Target, thiamine phosphate synthase from Carboxylicivirga: MKPIVICYPTQLKNEIEAINALFAAGLEVMHVRKPSYSEAEMVSFIDSIDSQYHNRIVVHSHLAIVEPKSLRGVHFTSYNRHLIDDYSEKALPKSISVHSMSELINLSESFNYALLSPVFESISKEGYGPAIDQSVLKNYLNKNHGVPVLALGGIDHKNVDVAQELGFDGVVLHGHLWAQFEKDSDVDGVVERFKEVTEKWT

Starting antibody Fv, numbered sequentially along each chain: VH: QVQLVQSGAEVKKPGASVKVSCKAFGYTSYNPDDHWVRQAPGQGLEWVGWIYPSERLLRYAQKFQGRVTMTRDTSISTAYMELSRLRSDDTAVYYCARLEEGDDDIEESWGQGTMVTVSS VL: DIQMTQSPSSVSASVGDRVTIACQASQYTHILVNWYQQRPGKAPQLLIYATYFRSSGVPSRFSGSGSGTDFTLTINSLQPEDFATYYCQQTGTERHTFGGGTKLEIK

Folding the sequences together gives this model.
């Protein structure tokens, strides 16, 4: 799969311009995660994005807006996982966050892909999340595993090769794209950082 | 940080109803999830139900289905749990809890609890 | 509903000990487990959410894990303030359920 982007969780200057530019540069899927947004704020945010790209947007909250807004699909997190069964009969694409080999192995094949995290993030959150043995992970990813598995957490142009070598079906960009953009609001810079990763991802 | 303050203790007769309130302080315009949990004297925790307003969904534990109603009045930042056809084994402390997704974790706040005593 | 069988029902331990508390789900789906601490006369407090993640302000000596239907809370190097009752709760299906609780007492 081509690299996926998760948006910044709070409001950023020039964010809409950056999002449209990422789509124009070939981004096929964006995950919109705005935990503090009301439904009205989410709708307003999405309506500000060029409507030609709306069918590439996956939401993490306010899942009921996907169908009326013709968005791409829904994402299940640790926060909203209890909603999975309410969406089991819908034809929408569905994705899920997982954090362990046990969760990966037990995934329903009805999910279109899963985000495994953290893969490369620093240990700055002491004792946060389970340790994932990379040799066990590599062995799993090199077999037919049914649900595509994307690497999330600390992905950048320096480690995307390692994610490929491990056998991930794709990568998810977040901090690499947005951390500098938060400081400089440079739309061209965000697109450049996106292209650096996508060029290395074969 | 959200602080939850519950209504005071209640003494009820069997067959009556009780309505427990849970008022939030420091809460903003977001619609967090509310959970209700009870604990009989000397016993463990028992989940009563949750309400997820952004999806217009609610669920009750099966043993309370048909006897419990959970509501929220957003204009005064107050959640309610009403339990009807009370029995003596409904004697418990009833807790409200709010779960909010933060930027990088989940935050959960609990009320102080409301003792409901059902006696003949 | 998914039943959560928590064990042991009580444990005696000393300051500095490692303690492990277990919960087993009656069946597997897309289960996640929260862990709560409750001191006498107080409301429960969230320690671990989504099986693995420490709630804000929870000391690093607390950790959670899970494999299949088996979930654990581990407390490394017990402190005096850790003597309380602990509950697991399954989350991730539409109806949540608690385990029976584990009372952790000073030896």
């Amino acid at each position: 799969m081509k690299p996926i982007v998760i948006c910044y969780p709070t409001q950023l200057k020039n964010e809409i311009e950056a999002i449209n530019a990422l789509f124009a540069a070939g981004l096929e899927v964006m995950h919109v995660r705005k935990p503090s947004y009301s439904e009205a704020e989410m709708v307003s945010f999405i309506d500000s994005i060029d409507s030609q790209y709306h069918n590439r947007i996956v939401v993490h909250s306010h899942l009921a807006i996907v169908e009326p807004k013709s968005l791409r699909g829904v994402h299940f997190t640790s926060y909203n996982r209890h909603l999975i069964d309410d969406y089991s009969e819908k034809a929408l694409p569905k994705s899920i966050s997982v954090h362990s080999m046990s969760e990966l192995i037990n995934l329903s094949e009805s999910f279109n892909y899963a985000l495994l995290s953290p893969v490369f993030e620093s240990i700055s959150k002491e004792g946060y999340g389970p340790a994932i043995d990379q040799s066990v992970l590599k062995n799993y990813l090199n077999k037919n595993h049914g649900v595509p598995v994307l690497a999330l957490g600390g992905i950048d142009h320096k480690n995307v090769d390692v994610a490929q070598e491990l056998g991930f079906d794709g990568v998810v960009l977040h901090g690499h794209l947005w951390a500098q953009f938060e400081k400089d609001s440079d739309v061209d810079g965000v697109v450049e950082r996106f292209k650096e990763v996508t060029e290395k991802w074969t | 940080q959200v602080q939850l303050v519950q209504s005071g203790a209640e003494v009820k007769k069997p067959g009556a109803s009780v309505k427990v309130s849970c008022k939030a302080f420091g809460y903003t315009s977001y619609n967090p999830d509310d959970h209700w949990v009870r604990q009989a004297p000397g016993q463990g925790l028992e989940w009563v139900g949750w309400i997820y307003p952004s999806e217009r969904l609610l669920r009750y534990a099966q043993k309370f289905q048909g006897r419990v109603t959970m509501t929220r009045d957003t204009s005064i930042s107050t959640a309610y749990m009403e339990l009807s056809r009370l029995r003596s084994d409904d004697t418990a402390v009833y807790y409200c809890a709010r779960l909010e997704e933060g930027d990088d974790d989940i935050e959960e706040s609990w009320g102080q609890g409301t003792m409901v005593t059902v006696s003949s | 509903d998914i039943q959560m069988t928590q064990s042991p029902s009580s444990v005696s331990a000393s300051v500095g000990d490692r303690v492990t508390i277990a919960c087993q789900a009656s069946q597997y789906t897309h289960i996640l487990v929260n862990w709560y601490q409750q001191r006498p006369g107080k409301a429960p407090q969230l320690l671990i959410y989504a099986t693995y993640f420490r709630s804000s302000g929870v000391p690093s000596r607390f950790s959670g894990s899970g494999s299949g239907t088996d979930f654990t809370l581990t407390i490394n190097s017990l402190q005096p303030e850790d003597f309380a009752t602990y509950y697991c709760q399954q989350t991730g299906t539409e109806r949540h359920t608690f385990g029976g609780g584990t009372k952790l007492e000073i030896k």

All structures and binding outcomes here are predicted rather than measured.

The first step is light-chain Tyr28→Thr/His30→Gln, in CDR-L1, where the tyrosine rests on target Asn106 and the histidine on target Ile84. The variant ranks far lower, so the starting design remains the parent sequence. The model cannot place it reliably. Losing two rings may strip support from this loop, though neither swap is tested alone.

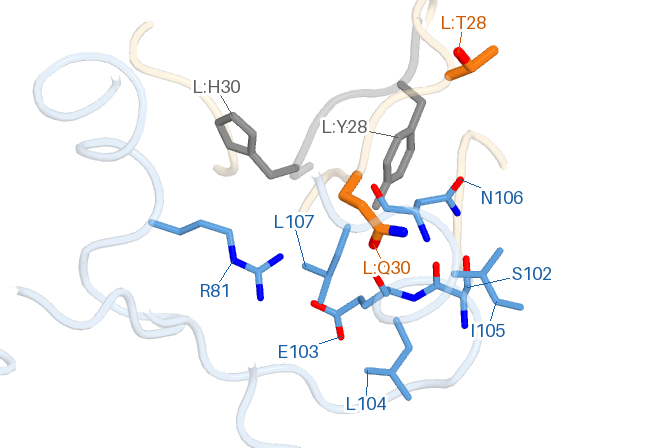
Light-chain Tyr28→Thr/His30→Gln overlaid on the parent pose, with old side chains gray, new ones orange and target residues, including Arg81 and Asn106, blue. Only one of the repeated predictions is pictured each time, with dashes for its possible hydrogen bonds; a bond that most other predictions lack is treated as absent in the text.

Next, heavy-chain Leu57→Arg is paired with light-chain Tyr28→Ser. The CDR-H2 leucine only grazes target Leu83 and Asp86, while the tyrosine meets target Asn106. Together the swaps are expected to hurt badly and are dropped. No dependable pose emerges. Both variants so far remove light-chain Tyr28, which suggests, without isolating it, that its ring matters.

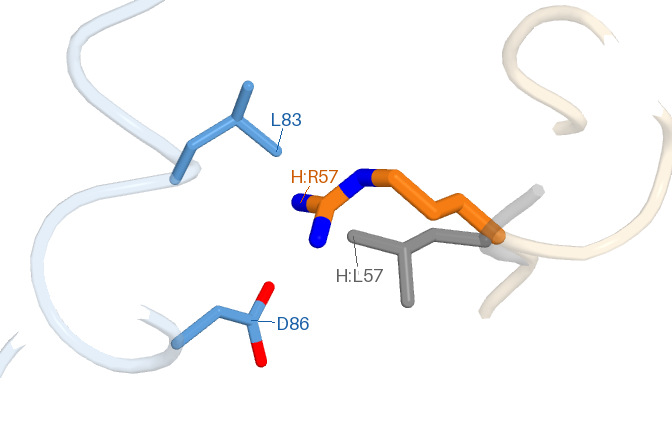
Heavy-chain Leu57→Arg overlaid on the parent pose, beside target Leu83 and Asp86.

Heavy-chain Glu55→Met comes with light-chain Phe53→Thr. The CDR-H2 glutamate hydrogen-bonds to target Tyr87 and the Leu63 backbone and touches target Leu83; the CDR-L2 phenylalanine lies against target His99, Tyr128 and Gly129. By the model, this variant is much less likely to bind, and the parent sequence stands. Its placement is uncertain, but methionine is a poor hydrogen-bond partner and threonine covers less surface than a ring, so either could be responsible.

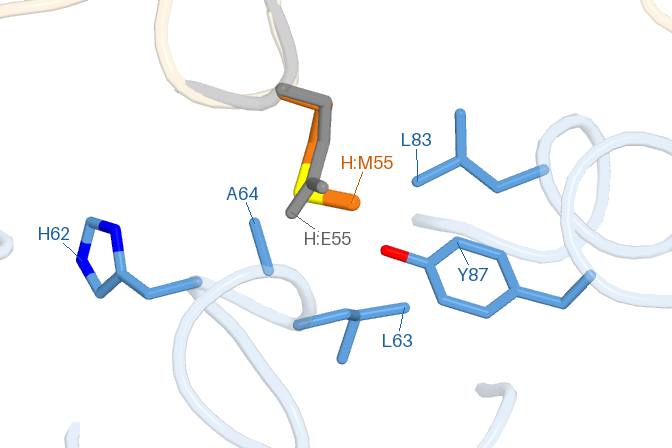
Heavy-chain Glu55→Met overlaid on the parent pose, near target Leu63, Leu83 and Tyr87.

In CDR-H3, heavy-chain Asp103→Glu lengthens a residue whose backbone hydrogen-bonds to target Arg33. It ranks higher and is carried forward. Glutamate keeps the bond and the charge while reaching target Pro9, so the extra methylene may supply useful packing in this setting.

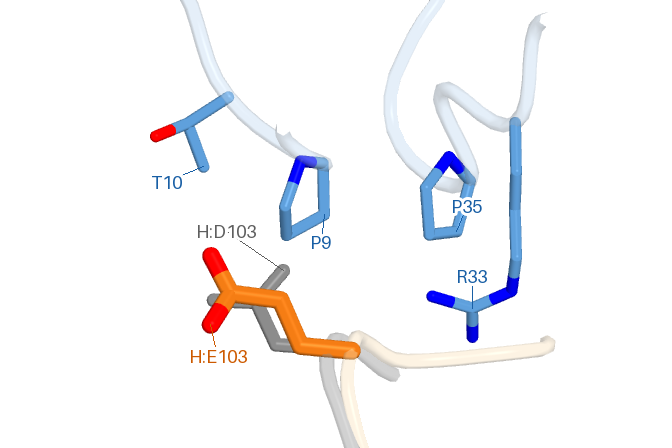
Heavy-chain Asp103→Glu with target Pro9, Thr10 and Arg33.

The following step combines heavy-chain Gly102→Arg and light-chain Tyr52→Pro. The glycine backbone bonds to target Arg33; the CDR-L2 tyrosine bonds to target Ser100 and contacts Glu103 and Pro130 there. The pair is far inferior by the score and is set aside. With no trustworthy pose, the cause is conjecture: arginine could repel target Arg33, and proline could distort CDR-L2.

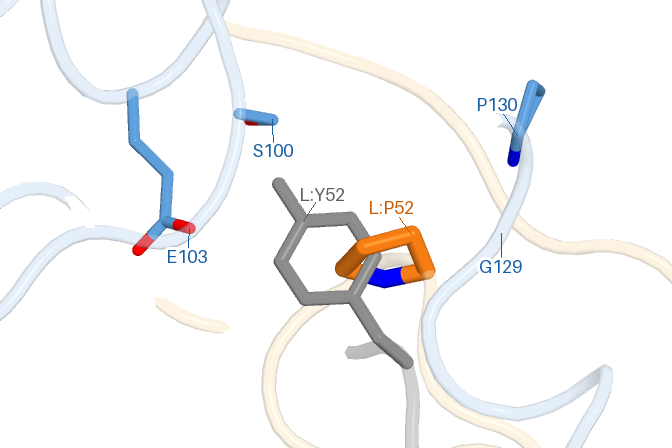
Light-chain Tyr52→Pro with target Ser100, Glu103 and Pro130.

Heavy-chain Ser54→Phe changes a CDR-H2 residue that sits against target His62. Predicted binding becomes much less likely, so serine stays. The model settles on no clear arrangement, perhaps because a phenyl ring cannot fit where the small serine does.

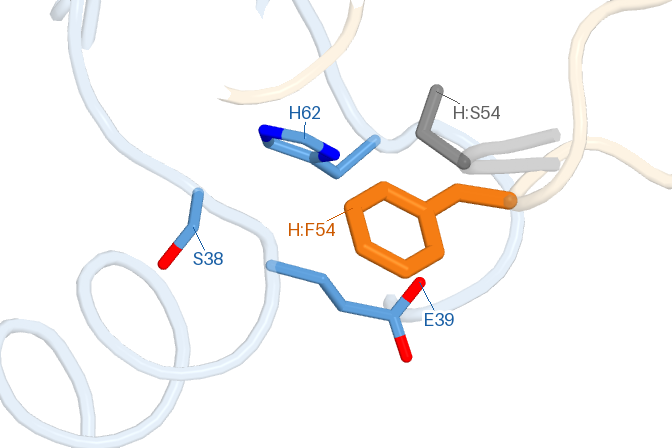
Heavy-chain Ser54→Phe overlaid on the parent pose, near target Ser38, Glu39 and His62.

Light-chain Glu94→Arg reverses a charge in CDR-L3, where the glutamate touches target Asp85 and lies close to target Asp86. This swap is expected to help and joins the parent sequence. Arginine forms a salt bridge with target Asp86. Turning repulsion into attraction probably outweighs a contact lost elsewhere, between heavy-chain Leu99 and target Tyr79.

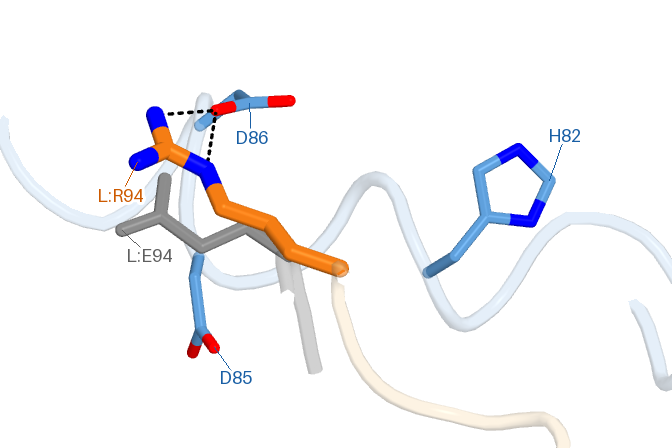
Light-chain Glu94→Arg with target His82, Asp85 and Asp86.

Light-chain Leu32→Ala/Tyr52→Ser involves two loops. The CDR-L1 leucine contacts target Ser78 and Arg81, and the tyrosine lies across target His99, Ser100 and Glu103, bonding to the latter two. The variant ranks far lower and is not kept. Alanine retains only target Arg81, serine scarcely reaches the surface, and light-chain Gly68 loses its backbone bond to target Ser102. New heavy-chain contacts with target Tyr79 apparently cannot offset the thinner light-chain packing.

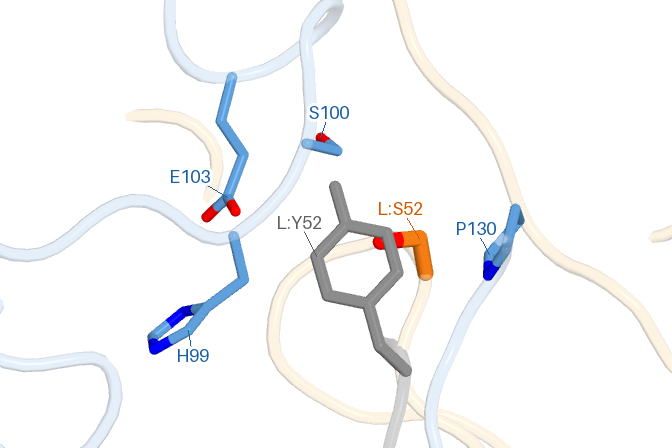
Light-chain Tyr52→Ser with target His99, Ser100 and Glu103.

In heavy-chain Asn31→Met/Glu55→Tyr, the outgoing CDR-H1 asparagine brushes target Ser38 and His62, while the glutamate bonds to the backbone of target His62 and Leu63. By the score, the result is greatly inferior, leaving the parent sequence unchanged. New contacts cannot be assigned reliably. Losing the carboxylate's backbone bonds would fit both replacements of heavy-chain Glu55, but each comes with another swap.

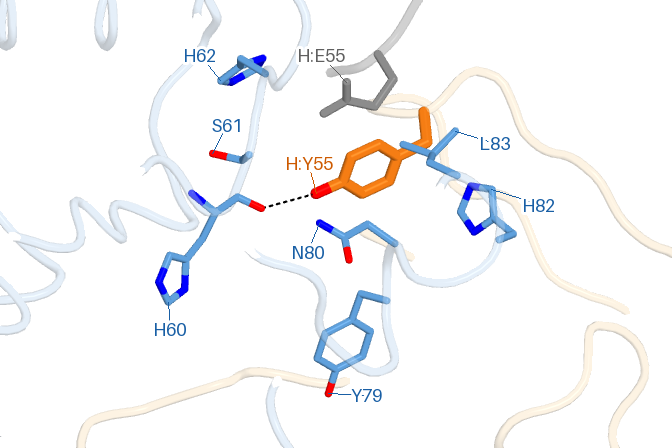
Heavy-chain Glu55→Tyr with target His62, Tyr79 and Leu83.

Light-chain Tyr52→Asn, on its own, replaces the ring that contacts target His99 and bonds to target Ser100 and Glu103. It is expected to hurt substantially, and tyrosine is retained. Asparagine only skims the patch, and the bond from light-chain Gly68 to target Ser102 again disappears. The side chain seems too short to engage here.

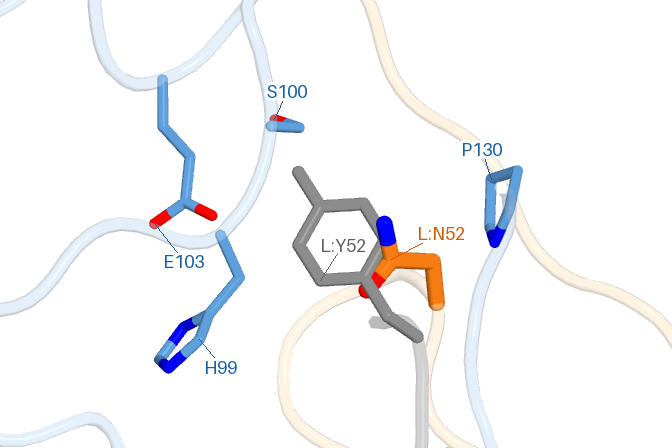
Light-chain Tyr52→Asn with target His99, Ser100 and Glu103.

Heavy-chain Tyr30→Ser/Asp33→Ile alters CDR-H1. The tyrosine now makes only glancing contact with target Ser36, Tyr37, Ser38 and Glu41, and the aspartate has no consistent partner. This variant ranks far higher and becomes the parent sequence. Serine bonds to the target Ser36 backbone and touches target Ser38, while isoleucine packs against target Tyr79. Between them, heavy-chain Asn31 gains bonds to target Pro35 and Tyr79. A smaller residue may let the loop settle closer, and a hydrophobic one may suit the target's ring better than a carboxylate, but their contributions cannot be separated.

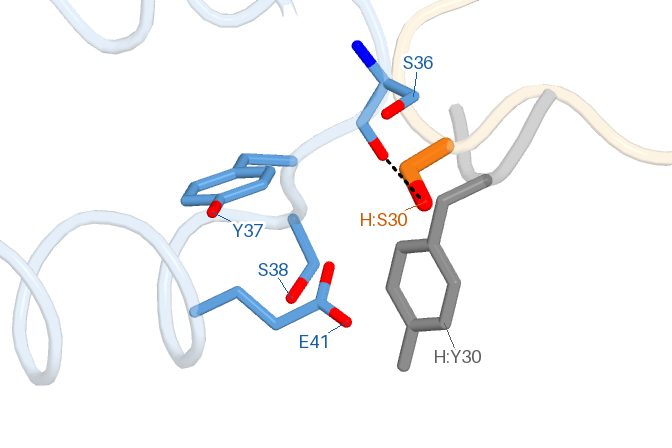
Heavy-chain Tyr30→Ser with target Ser36, Tyr37, Ser38 and Glu41.

Heavy-chain Ile106→Gly changes a CDR-H3 residue that also leans on target Tyr79. The model finds binding much less likely, so isoleucine stays. Glycine makes a backbone bond to target Ser78 but gives up the packing. That lost hydrophobic cover, possibly with a looser loop, is the likely cost.

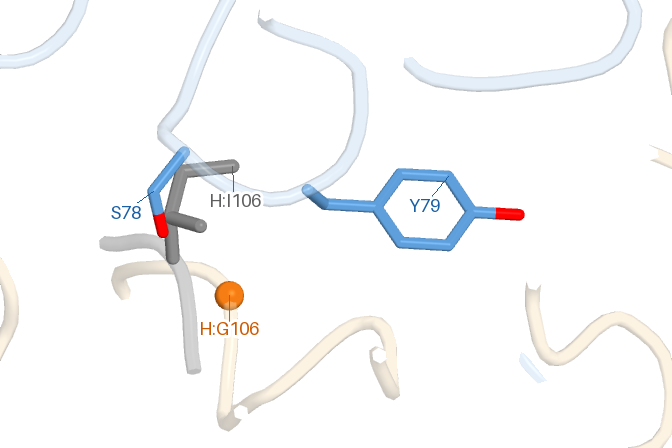
Heavy-chain Ile106→Gly near target Ser78 and Tyr79, with the parent overlaid on the variant's pose.

Heavy-chain Glu103→Asp restores the starting residue where glutamate now touches target Pro9 and Thr10 and bonds through its backbone to target Arg33. The ranking is about level, and the parent sequence keeps glutamate. Aspartate holds the same bond and now reaches target Pro9 too, which may be why length matters less than before.

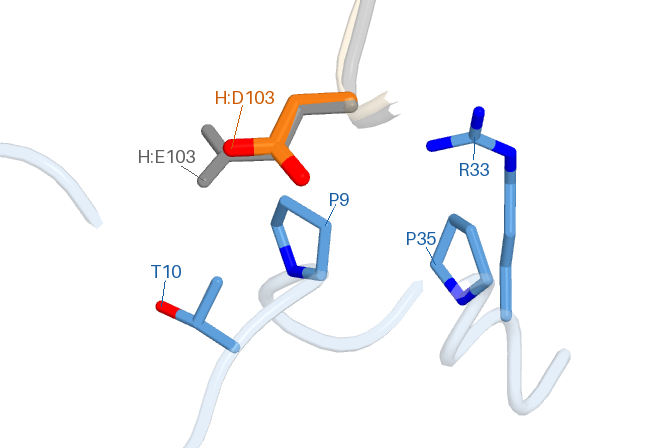
Heavy-chain Glu103→Asp with target Pro9, Thr10 and Arg33.

Another step joins heavy-chain Asn31→Met to light-chain Phe53→Glu. The asparagine now hydrogen-bonds to target Pro35, Tyr37, His62 and Tyr79; the phenylalanine covers target His99, Tyr128 and Gly129. Far inferior by the score, the pair is discarded. Methionine touches target His62 and keeps the backbone bond to target Tyr79, but the side-chain bonds vanish, and glutamate finds no stable partner. Either loss could explain the drop.

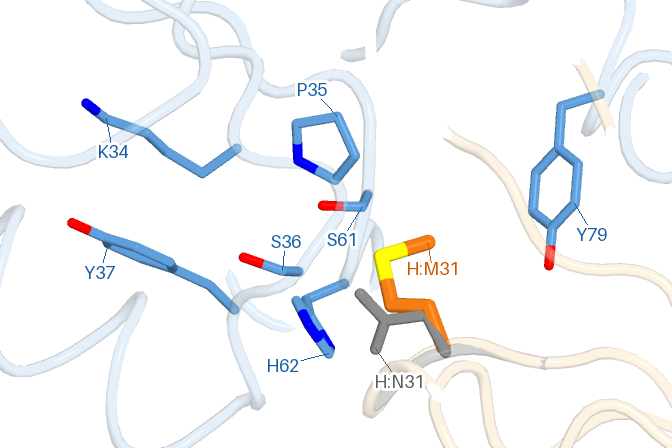
Heavy-chain Asn31→Met with target Pro35, Tyr37, His62 and Tyr79.

Heavy-chain Pro32→Leu replaces a CDR-H1 residue in faint contact with target Tyr79. It is expected neither to help nor to hurt appreciably, and proline remains. Leucine is just as peripheral. Nearby, heavy-chain Ser30 gains a bond to target Ser38 while heavy-chain Asn31 loses those to target Tyr37 and His62, so gains and losses may roughly cancel.

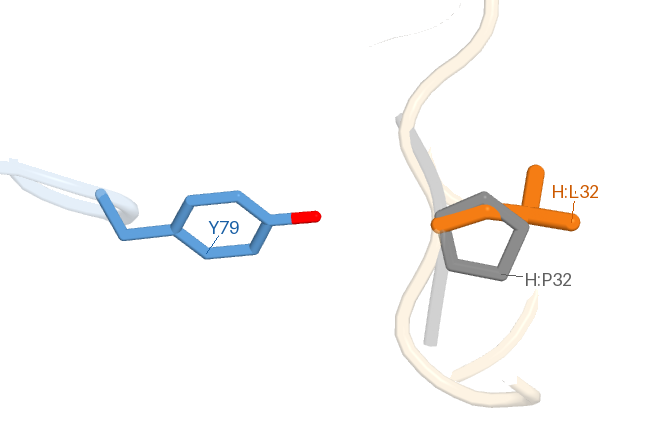
Heavy-chain Pro32→Leu with target Tyr79.

Light-chain Tyr52→Gln exchanges a ring that currently bonds to target Ser100 and rests on target Pro130. The variant ranks about the same, and the parent sequence is retained. Glutamine bonds to the target His99 backbone instead. Its greater reach may explain why it is tolerated where asparagine is not, although the intervening CDR-H1 swaps could also make this position more forgiving.

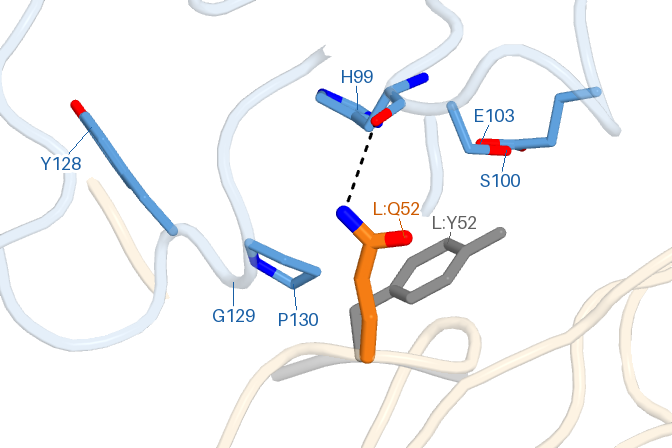
Light-chain Tyr52→Gln with target His99, Ser100 and Pro130.

The best design carries heavy-chain Tyr30→Ser/Asp33→Ile/Asp103→Glu and light-chain Glu94→Arg. It ranks far higher than the start, with a confidently predicted interface.

Its sequence: VH: QVQLVQSGAEVKKPGASVKVSCKAFGYTSSNPIDHWVRQAPGQGLEWVGWIYPSERLLRYAQKFQGRVTMTRDTSISTAYMELSRLRSDDTAVYYCARLEEGEDDIEESWGQGTMVTVSS VL: DIQMTQSPSSVSASVGDRVTIACQASQYTHILVNWYQQRPGKAPQLLIYATYFRSSGVPSRFSGSGSGTDFTLTINSLQPEDFATYYCQQTGTRRHTFGGGTKLEIK

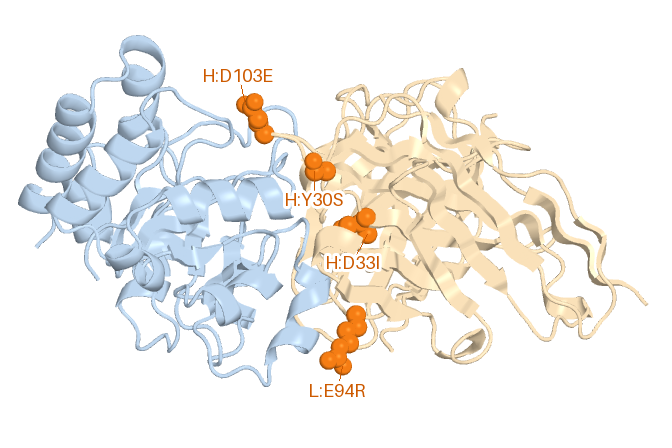
The whole final complex, with the target pale blue, the binder pale orange and side chains that differ from the start as orange spheres.

The predictions favor a binder that surrounds target Tyr79 with hydrophobic side chains: heavy-chain Ile33, Tyr52, Leu99 and Ile106, with the most direct evidence for the last. Alongside, they favor compact hydrogen-bonding residues at heavy-chain 30 and 31, facing the target backbone from Pro35 to Tyr37. Charges are best complemented, with light-chain Arg94 and heavy-chain Arg59 at target Asp86, and heavy-chain Glu101 at target Arg33. Either acidic residue serves at heavy-chain 103 in the final setting.

Light-chain 52 appears to need a polar group with enough reach for target His99 or Ser100, as tyrosine and glutamine provide. Heavy-chain Glu55 and Gly102 and light-chain Tyr28, Leu32 and Phe53 look worth keeping, though that evidence comes from paired swaps. The predictions disfavor a bulky ring at heavy-chain 54, glycine at heavy-chain 106, short side chains at light-chain 52 and an acid at light-chain 94.